Design review: an antibody Fv against the small ribosomal subunit protein bS6

The binder covers one mixed face of its target, the bacterial small ribosomal subunit protein bS6. Strands, a stretch of helix and the loops between them put greasy side chains, exposed aromatics and charged groups side by side. The binder is an antibody Fv, a paired heavy (H:) and light (L:) variable domain.

Target sequence: MKKYEIMYILNANIDEETRKQVMERLHGFILANGDKIVEVNEKDWGLRDLAYEINFQSKGYYVVLTVEAENDLGVKEFERQCRIDTQNVLREMTVAL
Starting design, heavy then light variable domain: VH: EVQLVESGGGLVQPGGSLRLSCAASGFTFKGNDSVWVRQAPGKGLEWVAFIDDFLGTIYYADTMKGRFTISRDNSKNTLYLQMNSLRAEDTAVYYCTRRSILSPPKVVWGQGTLVTVSS VL: DIQMTQSPSSLSASVGDRVTITCSASSSVSSIYWYQQKPGKSPKPWIYRSSNLFSGVPSRFSGSGSGTDFTLTISSLQPEDFATYYCQHLGSIPFTFGQGTKVEIK

This is the structural model for those sequences.
């Protein structure tokens, strides 16, 4: 069993309802691999300044996931999907714990 | 303990080529933007090239366009700078630096590798 | 391209002095970084997003500013603060540096 920490940053301009739908869709790629999302942390993160401008925006909505998985296939698909959804996703980072 | 180690510098004649490498240890490339910065002897810092980890978008300073190519191999945790058609003004210490997208950010610089372009 | 101009280019000061270095951008930027570089060493991250100290940076350092004008201040200069300081904007590509300010001890 491996553990991963994932931080991804959503476009600050999308409304709360759309943001929830985007999050559910993206997390679904992890869950579809049979992986477990142990924690979804918006509370300590959320809307924050970016380290530098991305797509002319200075703010983003930060989400941190803790994931337990037998392999990295779900996490890799999550990473791939984040990179396709350029409308909603500004950045994504995955670290093996 | 994140470390960046540059290599591939040396003495080269004008018009020559070199490939610089930057190996990372203690940290993966995922979620980090990668930058080459150079410093000519006795001069300031000059931004050279940038590749983001997210979409792989590449940017160059105007003075390097067409001559330098940045690339990254995430499976080897290595950043590259291919330098062609080298000129005397390219003589500098070349630094590899990586910046996380975290808040607060993590920023790491290597020790640098010297490139000398001279007859 | 946004140009970053530092002032002064160099300064000499005594231990205990208050030192101020300025960095001016040719057009508005959202934030800047500061770096410290000692002779023969690679630059070290010092201040991020204009005013936040990186871990391990002494509290005698501070940063301020917005728009086009930014400052780095050392409240009481120490011998280990002898270095060249660079600003860098992270507004739009290219992320240019200032030319540097060399701080020398009298």
């Amino acid at each position: 069993m491996k553990k991963y920490e994932i931080m991804y940053i959503l476009n600050a301009n999308i409304d709360e309802e759309t943001r929830k739908q985007v999050m559910e869709r993206l997390h679904g790629f992890i869950l579809a691999n049979g992986d477990k999302i142990v924690e979804v942390n918006e509370k300590d993160w959320g809307l924050r300044d970016l380290a530098y401008e991305i797509n002319f925006q200075s703010k983003g909505y930060y989400v941190v996931l803790t994931v337990e998985a037998e392999n990295d296939l779900g996490v890799k698909e999550f990473e791939r999907q984040c990179r396709i959804d350029t409308q909603n996703v500004l950045r994504e980072m995955t670290v093996a714990l | 303990e994140v470390q960046l180690v540059e290599s591939g510098g040396g003495l080269v004649q004008p018009g020559g080529s070199l490939r610089l490498s930057c190996a990372a240890s203690g940290f993966t490339f995922k979620g980090n933007d990668s930058v080459w910065v150079r410093q000519a002897p006795g001069k300031g810092l000059e931004w050279v090239a940038f590749i983001d980890d997210f979409l792989g978008t590449i940017y160059y300073a105007d003075t390097m366009k067409g001559r330098f190519t940045i690339s990254r191999d995430n499976s080897k945790n290595t950043l590259y700078l291919q330098m062609n058609s080298l000129r005397a003004e390219d003589t500098a210490v070349y630094y590899c630096t990586r910046r996380s997208i975290l808040s607060p950010p993590k920023v790491v610089w290597g020790q640098g590798t010297l490139v000398t372009v001279s007859s | 391209d946004i140009q970053m101009t530092q002032s002064p280019s160099s300064l000499s000061a005594s231990v205990g002095d208050r030192v101020t270095i300025t960095c001016s951008a040719s057009s508005s930027v959202s934030s800047i970084y500061w770096y410290q570089q000692k002779p023969g060493k690679s630059p070290k991250p010092w201040i991020y997003r204009s005013s936040n100290l990186f871990s391990g940076v002494p509290s005698r350092f501070s940063g301020s500013g917005s728009g086009t004008d930014f400052t780095l201040t050392i409240s009481s200069l120490q011998p280990e603060d002898f270095a060249t300081y660079y600003c860098q904007h992270l507004g739009s590509i290219p992320f240019t540096f200032g030319q540097g300010t060399k701080v020398e001890i009298k």

Residue numbers run sequentially along each chain, and residues without a prefix belong to the target. In the starting model, H:F54 in CDR-H2 covers C82, R83, V89, L90, R91 and E92, and its backbone hydrogen-bonds to R83. Beside it, H:L55 lies against R83 and T86. In CDR-H1, H:K30 forms a salt bridge with E79, while H:D33 hydrogen-bonds to Y52 and forms a salt bridge with R91. CDR-H3 places H:I101 on R91, H:L102 on M7 and H:S103 on Y62. The light chain adds L:L90, which rests on Y52.

The structures are models, and every effect on binding is a computed judgment, based on how a structure prediction model scored the interface; nothing here is measured. Each design is compared with the parent, meaning the best design so far.

1. The first design carries one substitution in CDR-L3, L:G91D. It is predicted to be unfavorable for binding, so the parent stays as it is. In the parent, L:G91 only grazes E53. The aspartate brings a negative charge towards that acidic residue, but the model does not place the variant reliably, so the contacts leave the cause open.

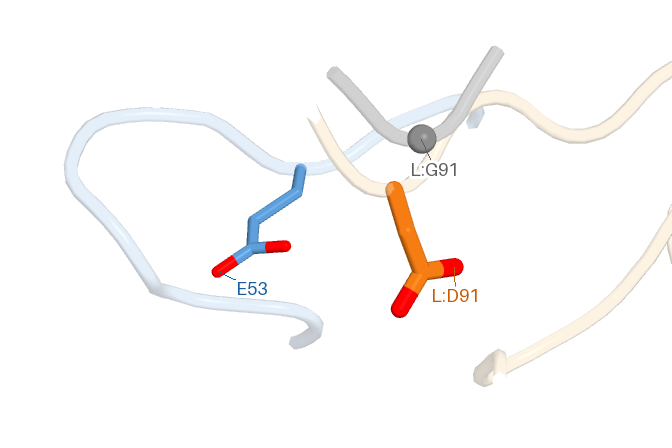
Close-up of L:G91D, with the old side chain in gray, the new one in orange and target residue E53 in blue. Dashes in these pictures mark polar contacts in a single prediction; the text counts only contacts that most of the models share.

2. This design joins two neighbors in CDR-H1, H:K30I + H:G31W. The double variant's predicted binding to the target underperforms the parent's, and neither change is kept. H:K30 starts in a salt bridge with E79, and H:G31 makes only slight contact with M93. Isoleucine has no charge to offer E79, which probably costs something. The variant has no dependable placement, however, and the two effects cannot be separated.

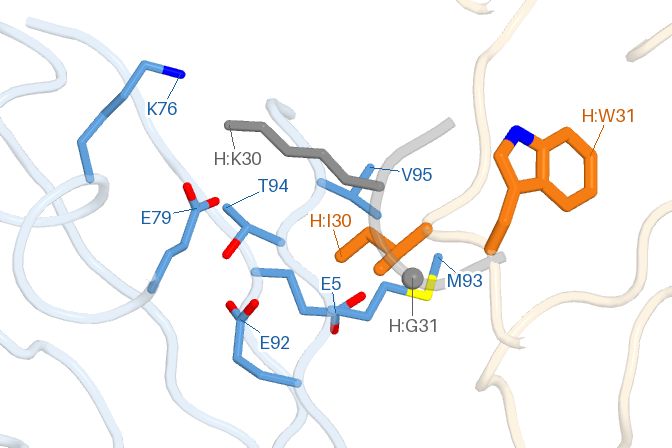
Close-up of H:K30I + H:G31W, laid onto the earlier design's pose, with E5, K76, E79, E92, M93, T94 and V95 of the target.

3. The substitution here is H:F54L, in CDR-H2. If the binder undergoes it, the complex is expected to form less readily, so the parent keeps its phenylalanine. H:F54 is the broadest contact in the interface, spanning C82, R83 and the run from V89 to E92. Leucine is still greasy but smaller and without an aromatic ring, so it probably covers this patch less fully. The model gives it no trustworthy position.

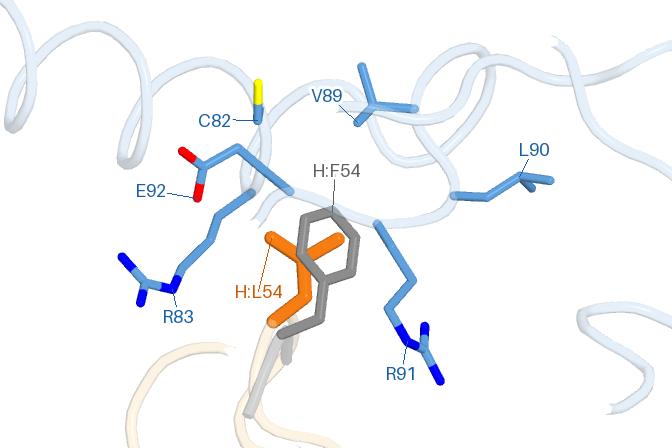
Close-up of H:F54L with target residues C82, R83, V89, L90, R91 and E92.

4. In CDR-L3, this design changes L:F95W. Binding to the target probably improves, by the model's reckoning, and the substitution is carried forward into a new parent. L:F95 has no lasting contact with the target, whereas L:W95 lies against Y52. H:I101 also comes to rest on Y52. The larger aromatic surface of tryptophan likely suits this exposed tyrosine.

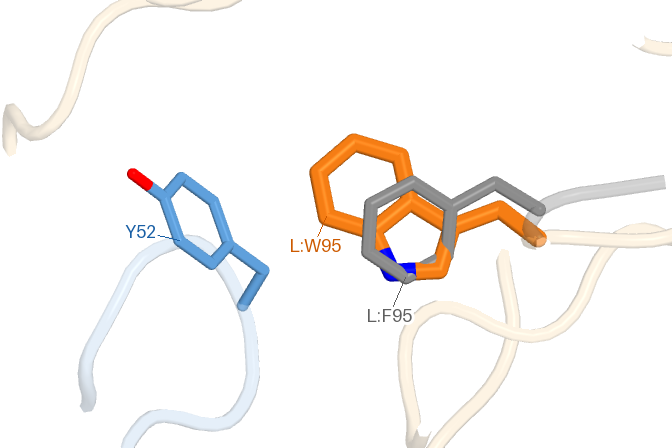
Close-up of L:F95W with target residue Y52.

5. The next design returns to CDR-H1 with H:G31A alone. As a variant of the parent, it is predicted to be a weaker binder of the target, and glycine stays. H:G31 merely skims M93, and alanine adds only a small methyl group. The variant lacks a reliable pose, and the contacts do not explain why so small a change matters.

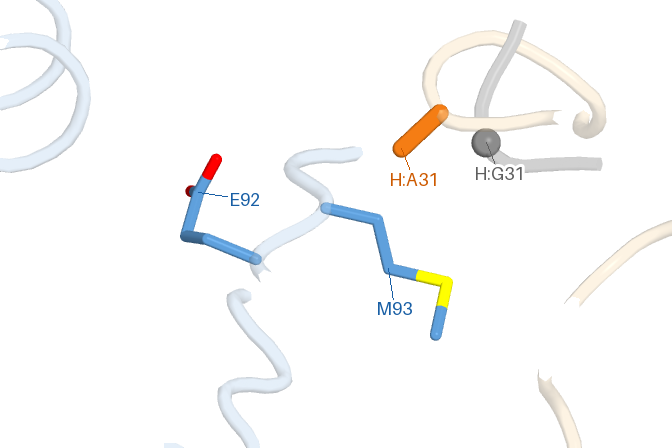
Close-up of H:G31A with target residues E92 and M93.

6. Three heavy-chain substitutions come together here, H:G31A + H:N32D in CDR-H1 and H:S103N in CDR-H3. Judged against the parent, the trio confers no real change in predicted binding, and the parent is retained. H:A31 has no lasting contact, and H:D32 sits loosely near Y52, R91 and M93. H:S103 and H:N103 both hydrogen-bond through their side chains to the backbone of D49, but the bond from the H:S103 backbone to R48 is lost. H:I101 also leaves M93. Both side chains at 103 are polar, which may be why the D49 bond survives.

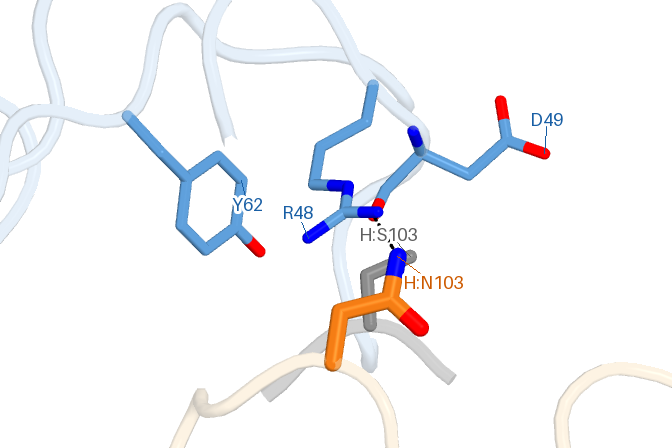
Close-up of H:S103N with target residues R48, D49 and Y62.

7. This design pairs H:V107E in CDR-H3 with L:L90R in CDR-L3. The pair is predicted to be neutral for binding, and neither change is adopted. H:107 has no lasting target contact before or after. L:L90 gives up its place on Y52 and its backbone-to-backbone hydrogen bond with E53, and L:R90 finds no steady partner. H:D33, H:L55 and H:I101 lose packing on Y52, R83 and M93 respectively, while the L:R49 side chain gains a hydrogen bond to the backbone of L50. Why these losses leave the prediction level is not clear from the contacts.

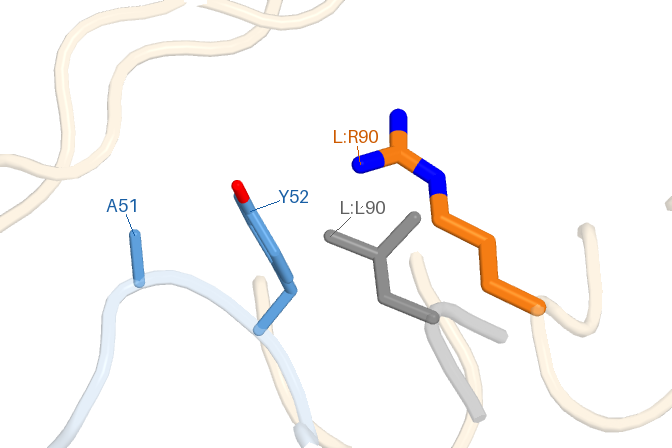
Close-up of L:L90R with target residues A51 and Y52.

8. Here the CDR-H2 phenylalanine becomes threonine, H:F54T. The variant's predicted binding to the target underperforms the parent's by a wide margin, so H:F54 remains. The parent side chain spreads over C82, R83, V89, L90, R91 and E92. Threonine is small, partly polar and has no ring, so it probably leaves much of that surface uncovered. No reliable pose emerges.

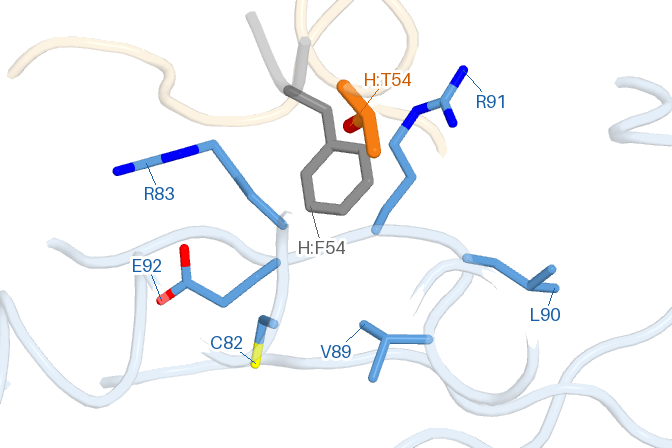
Close-up of H:F54T with target residues C82, R83, V89, L90, R91 and E92.

9. This design combines H:D52E + H:F54I in CDR-H2 with H:P104V in CDR-H3. With all three, the complex is expected to form far less readily, and the parent is unchanged. H:D52 and H:P104 touch R91 and R48 only lightly, whereas H:F54 holds its wide contact. Isoleucine keeps the greasy character but loses the ring, a likely contributor. The variant is not placed with confidence, and the trio does not isolate any one change.

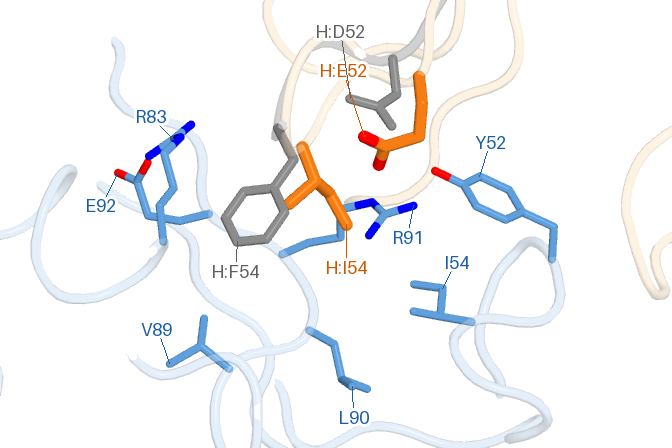
Close-up of H:F54I + H:D52E, laid onto the earlier design's pose, with Y52, I54, R83, V89, L90, R91 and E92 of the target.

10. One substitution falls in each chain, H:S103R in CDR-H3 and L:S30Y in CDR-L1. For this variant, binding to the target probably deteriorates, according to the model, and both serines stay. H:S103 hydrogen-bonds to R48 through its backbone and to the backbone of D49 through its side chain, while L:S30 sits lightly beside E53 and S58. Arginine is bulky and brings a positive charge near R48, a plausible drawback. Without a settled pose, the share of each change is unknown.

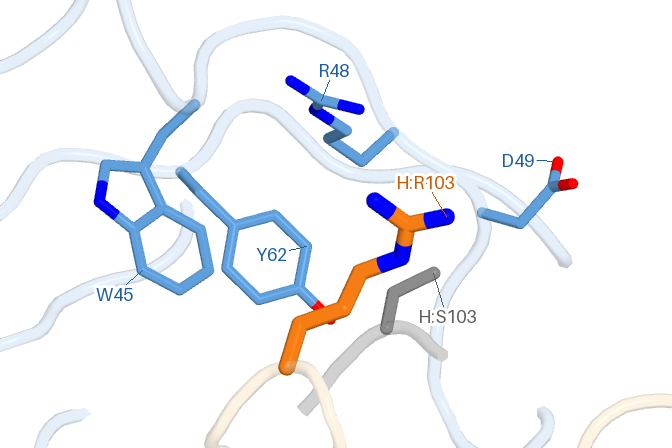
Close-up of H:S103R with target residues W45, R48, D49 and Y62.

11. Three heavy-chain positions change, H:D53T + H:L55Q in CDR-H2 and H:S103T in CDR-H3. As a variant of the parent, the triple is predicted to be a weaker binder of the target, and none of it is kept. H:D53 lies just within reach of R83, H:L55 rests on R83, and H:S103 bonds to R48 and D49 as before. Threonine at H:53 removes a negative charge near R83, which may contribute. The model finds no reliable arrangement, so blame cannot be assigned.

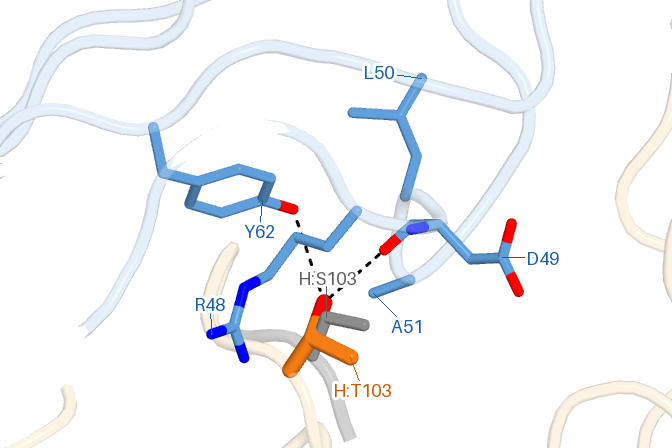
Close-up of H:S103T with target residues R48, D49, L50, A51 and Y62.

12. This design brings together H:S100N + H:L102F in CDR-H3 and L:S31R in CDR-L1. Judged against the parent, the trio confers improved predicted binding to the target, and all three are carried forward. H:L102 lies on M7 and W45, while H:F102 reaches M7, I9, Y62 and M93. L:S31 has no lasting contact, but the L:R31 side chain hydrogen-bonds to the backbone of L50 and S58. H:N100 only brushes A51 and Y52. H:I101 gains L50 and I54 and a backbone-to-backbone bond with A51, but leaves M93, and the H:S103 backbone bond to R48 disappears. The larger aromatic and the longer polar side chain probably both help, though their shares are not separated.

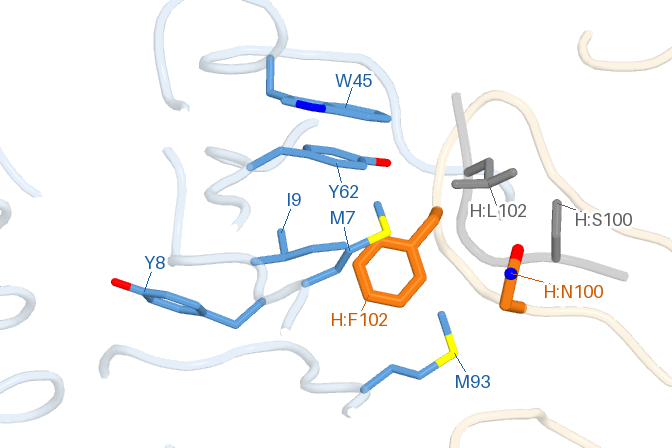
Close-up of H:L102F + H:S100N with target residues M7, Y8, I9, W45, Y62 and M93.

13. Two more CDR-H3 positions change, H:I101F + H:P105G. The pair is predicted to be favorable for binding and becomes part of the parent. H:I101 already rests on L50, Y52, I54 and R91; H:F101 keeps these and adds I9 and A51. H:F102 extends to R91 and E92. In exchange, H:105 loses its contact with A51, and hydrogen bonds from H:I101, H:S103, L:R31 and L:Y33 go. The wider aromatic contact likely outweighs these losses, but the glycine's part is unresolved.

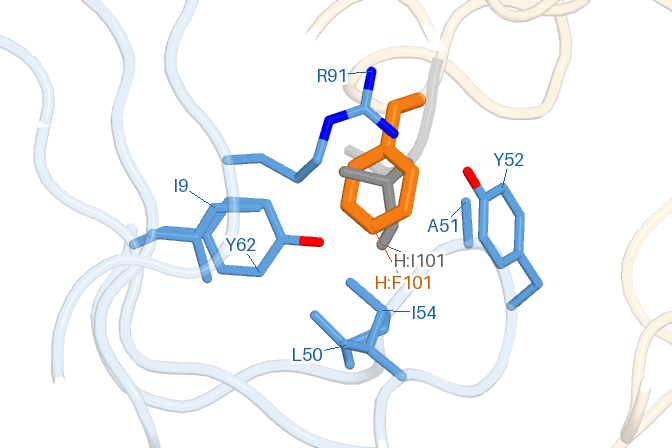
Close-up of H:I101F with target residues I9, L50, A51, Y52, I54, Y62 and R91.

14. This design joins H:K30T in CDR-H1 with L:G91D in CDR-L3. The variant's predicted binding to the target outperforms the parent's, and both substitutions are carried forward. In this parent, H:K30 only hovers near E79, M93 and T94; threonine stays near the last two. L:D91 forms a backbone-to-backbone hydrogen bond with E53, despite two like charges sitting close together. The L:R31 side chain regains the backbone of S58, and L:R49 bonds to that of L50. These added bonds may explain the gain, but neither substitution can claim it alone.

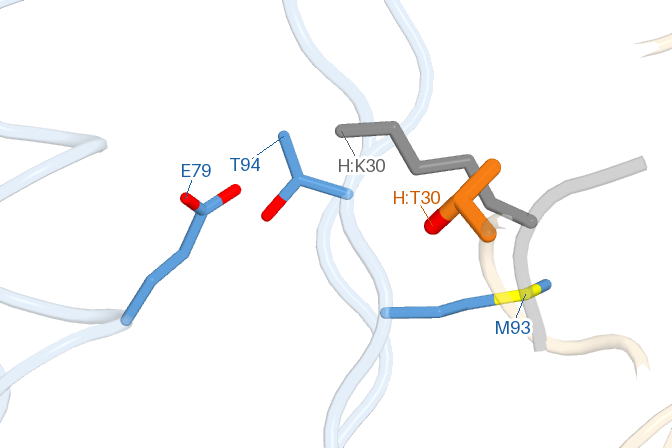
Close-up of H:K30T with target residues E79, M93 and T94.

15. A single CDR-L1 substitution follows, L:R31W. If the binder undergoes it, its complex with the target is expected to form less readily, so arginine stays. The L:R31 side chain hydrogen-bonds to the backbone of L50, A51 and S58 and lies along Y52. L:W31 rests on D49 instead. H:L55 also loses T86, and L:D91 loses its bond with E53. Tryptophan probably cannot replace arginine's several polar contacts.

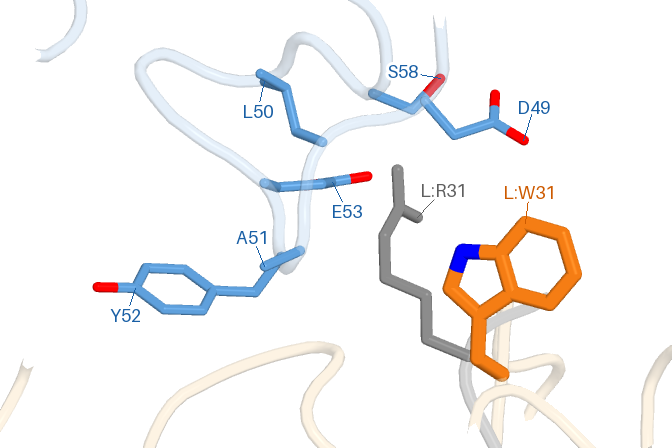
Close-up of L:R31W with target residues D49, L50, A51, Y52, E53 and S58.

16. The substitution here is L:L90W, in CDR-L3. Binding to the target probably improves, in the model's estimate, and the change is carried forward. In this parent, L:L90 has only light contact with A51, Y52 and E53, while L:W90 lies firmly against Y52. A large aromatic side chain likely makes fuller use of that tyrosine.

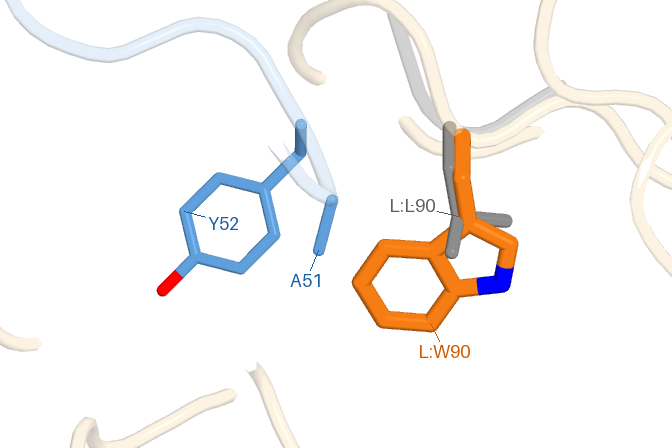
Close-up of L:L90W with target residues A51 and Y52.

This last design is the overall best, predicted to bind far better than the start. It carries H:K30T, H:S100N, H:I101F, H:L102F, H:P105G, L:S31R, L:L90W, L:G91D and L:F95W.

Final design, heavy then light variable domain: VH: EVQLVESGGGLVQPGGSLRLSCAASGFTFTGNDSVWVRQAPGKGLEWVAFIDDFLGTIYYADTMKGRFTISRDNSKNTLYLQMNSLRAEDTAVYYCTRRNFFSPGKVVWGQGTLVTVSS VL: DIQMTQSPSSLSASVGDRVTITCSASSSVSRIYWYQQKPGKSPKPWIYRSSNLFSGVPSRFSGSGSGTDFTLTISSLQPEDFATYYCQHWDSIPWTFGQGTKVEIK

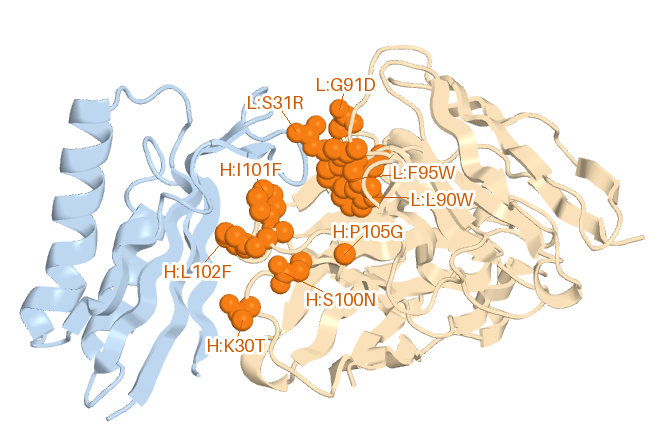
The whole final complex, with the target in pale blue, the binder in pale orange and the side chains that differ from the start as orange spheres.

What the predictions favor against this target is a broad aromatic contact framed by a few well-placed polar groups. H:54 needs phenylalanine: leucine and threonine are each disfavored alone, and isoleucine fares badly in company. H:101 and H:102 also favor phenylalanine, which spreads over the strands and the loop around Y52, although both changes arrive with others.

Y52 favors large aromatics from the light chain. Tryptophan at L:95 and at L:90 each improves the prediction alone. Arginine at L:90, tested alongside another change, is merely neutral. At L:31 the preference reverses: arginine reaches the backbone of the L50 to S58 region, and tryptophan there is disfavored. H:D33 is never varied, but its contacts with Y52 and R91 persist in the final model and are worth keeping.

Some positions call for caution. H:S103 tolerates asparagine within a neutral trio, while arginine and threonine appear only in disfavored combinations. H:G31 is best left alone, since alanine is disfavored by itself and only neutral in company. L:G91D is disfavored in the starting design yet part of a favored pair later, so its value seems to depend on its surroundings. The salt bridge from H:K30 to E79 looks dispensable in the later design, where threonine is accepted as part of that pair. Above all, avoid shrinking the side chain at H:54 or trading the arginine at L:31 for bulk.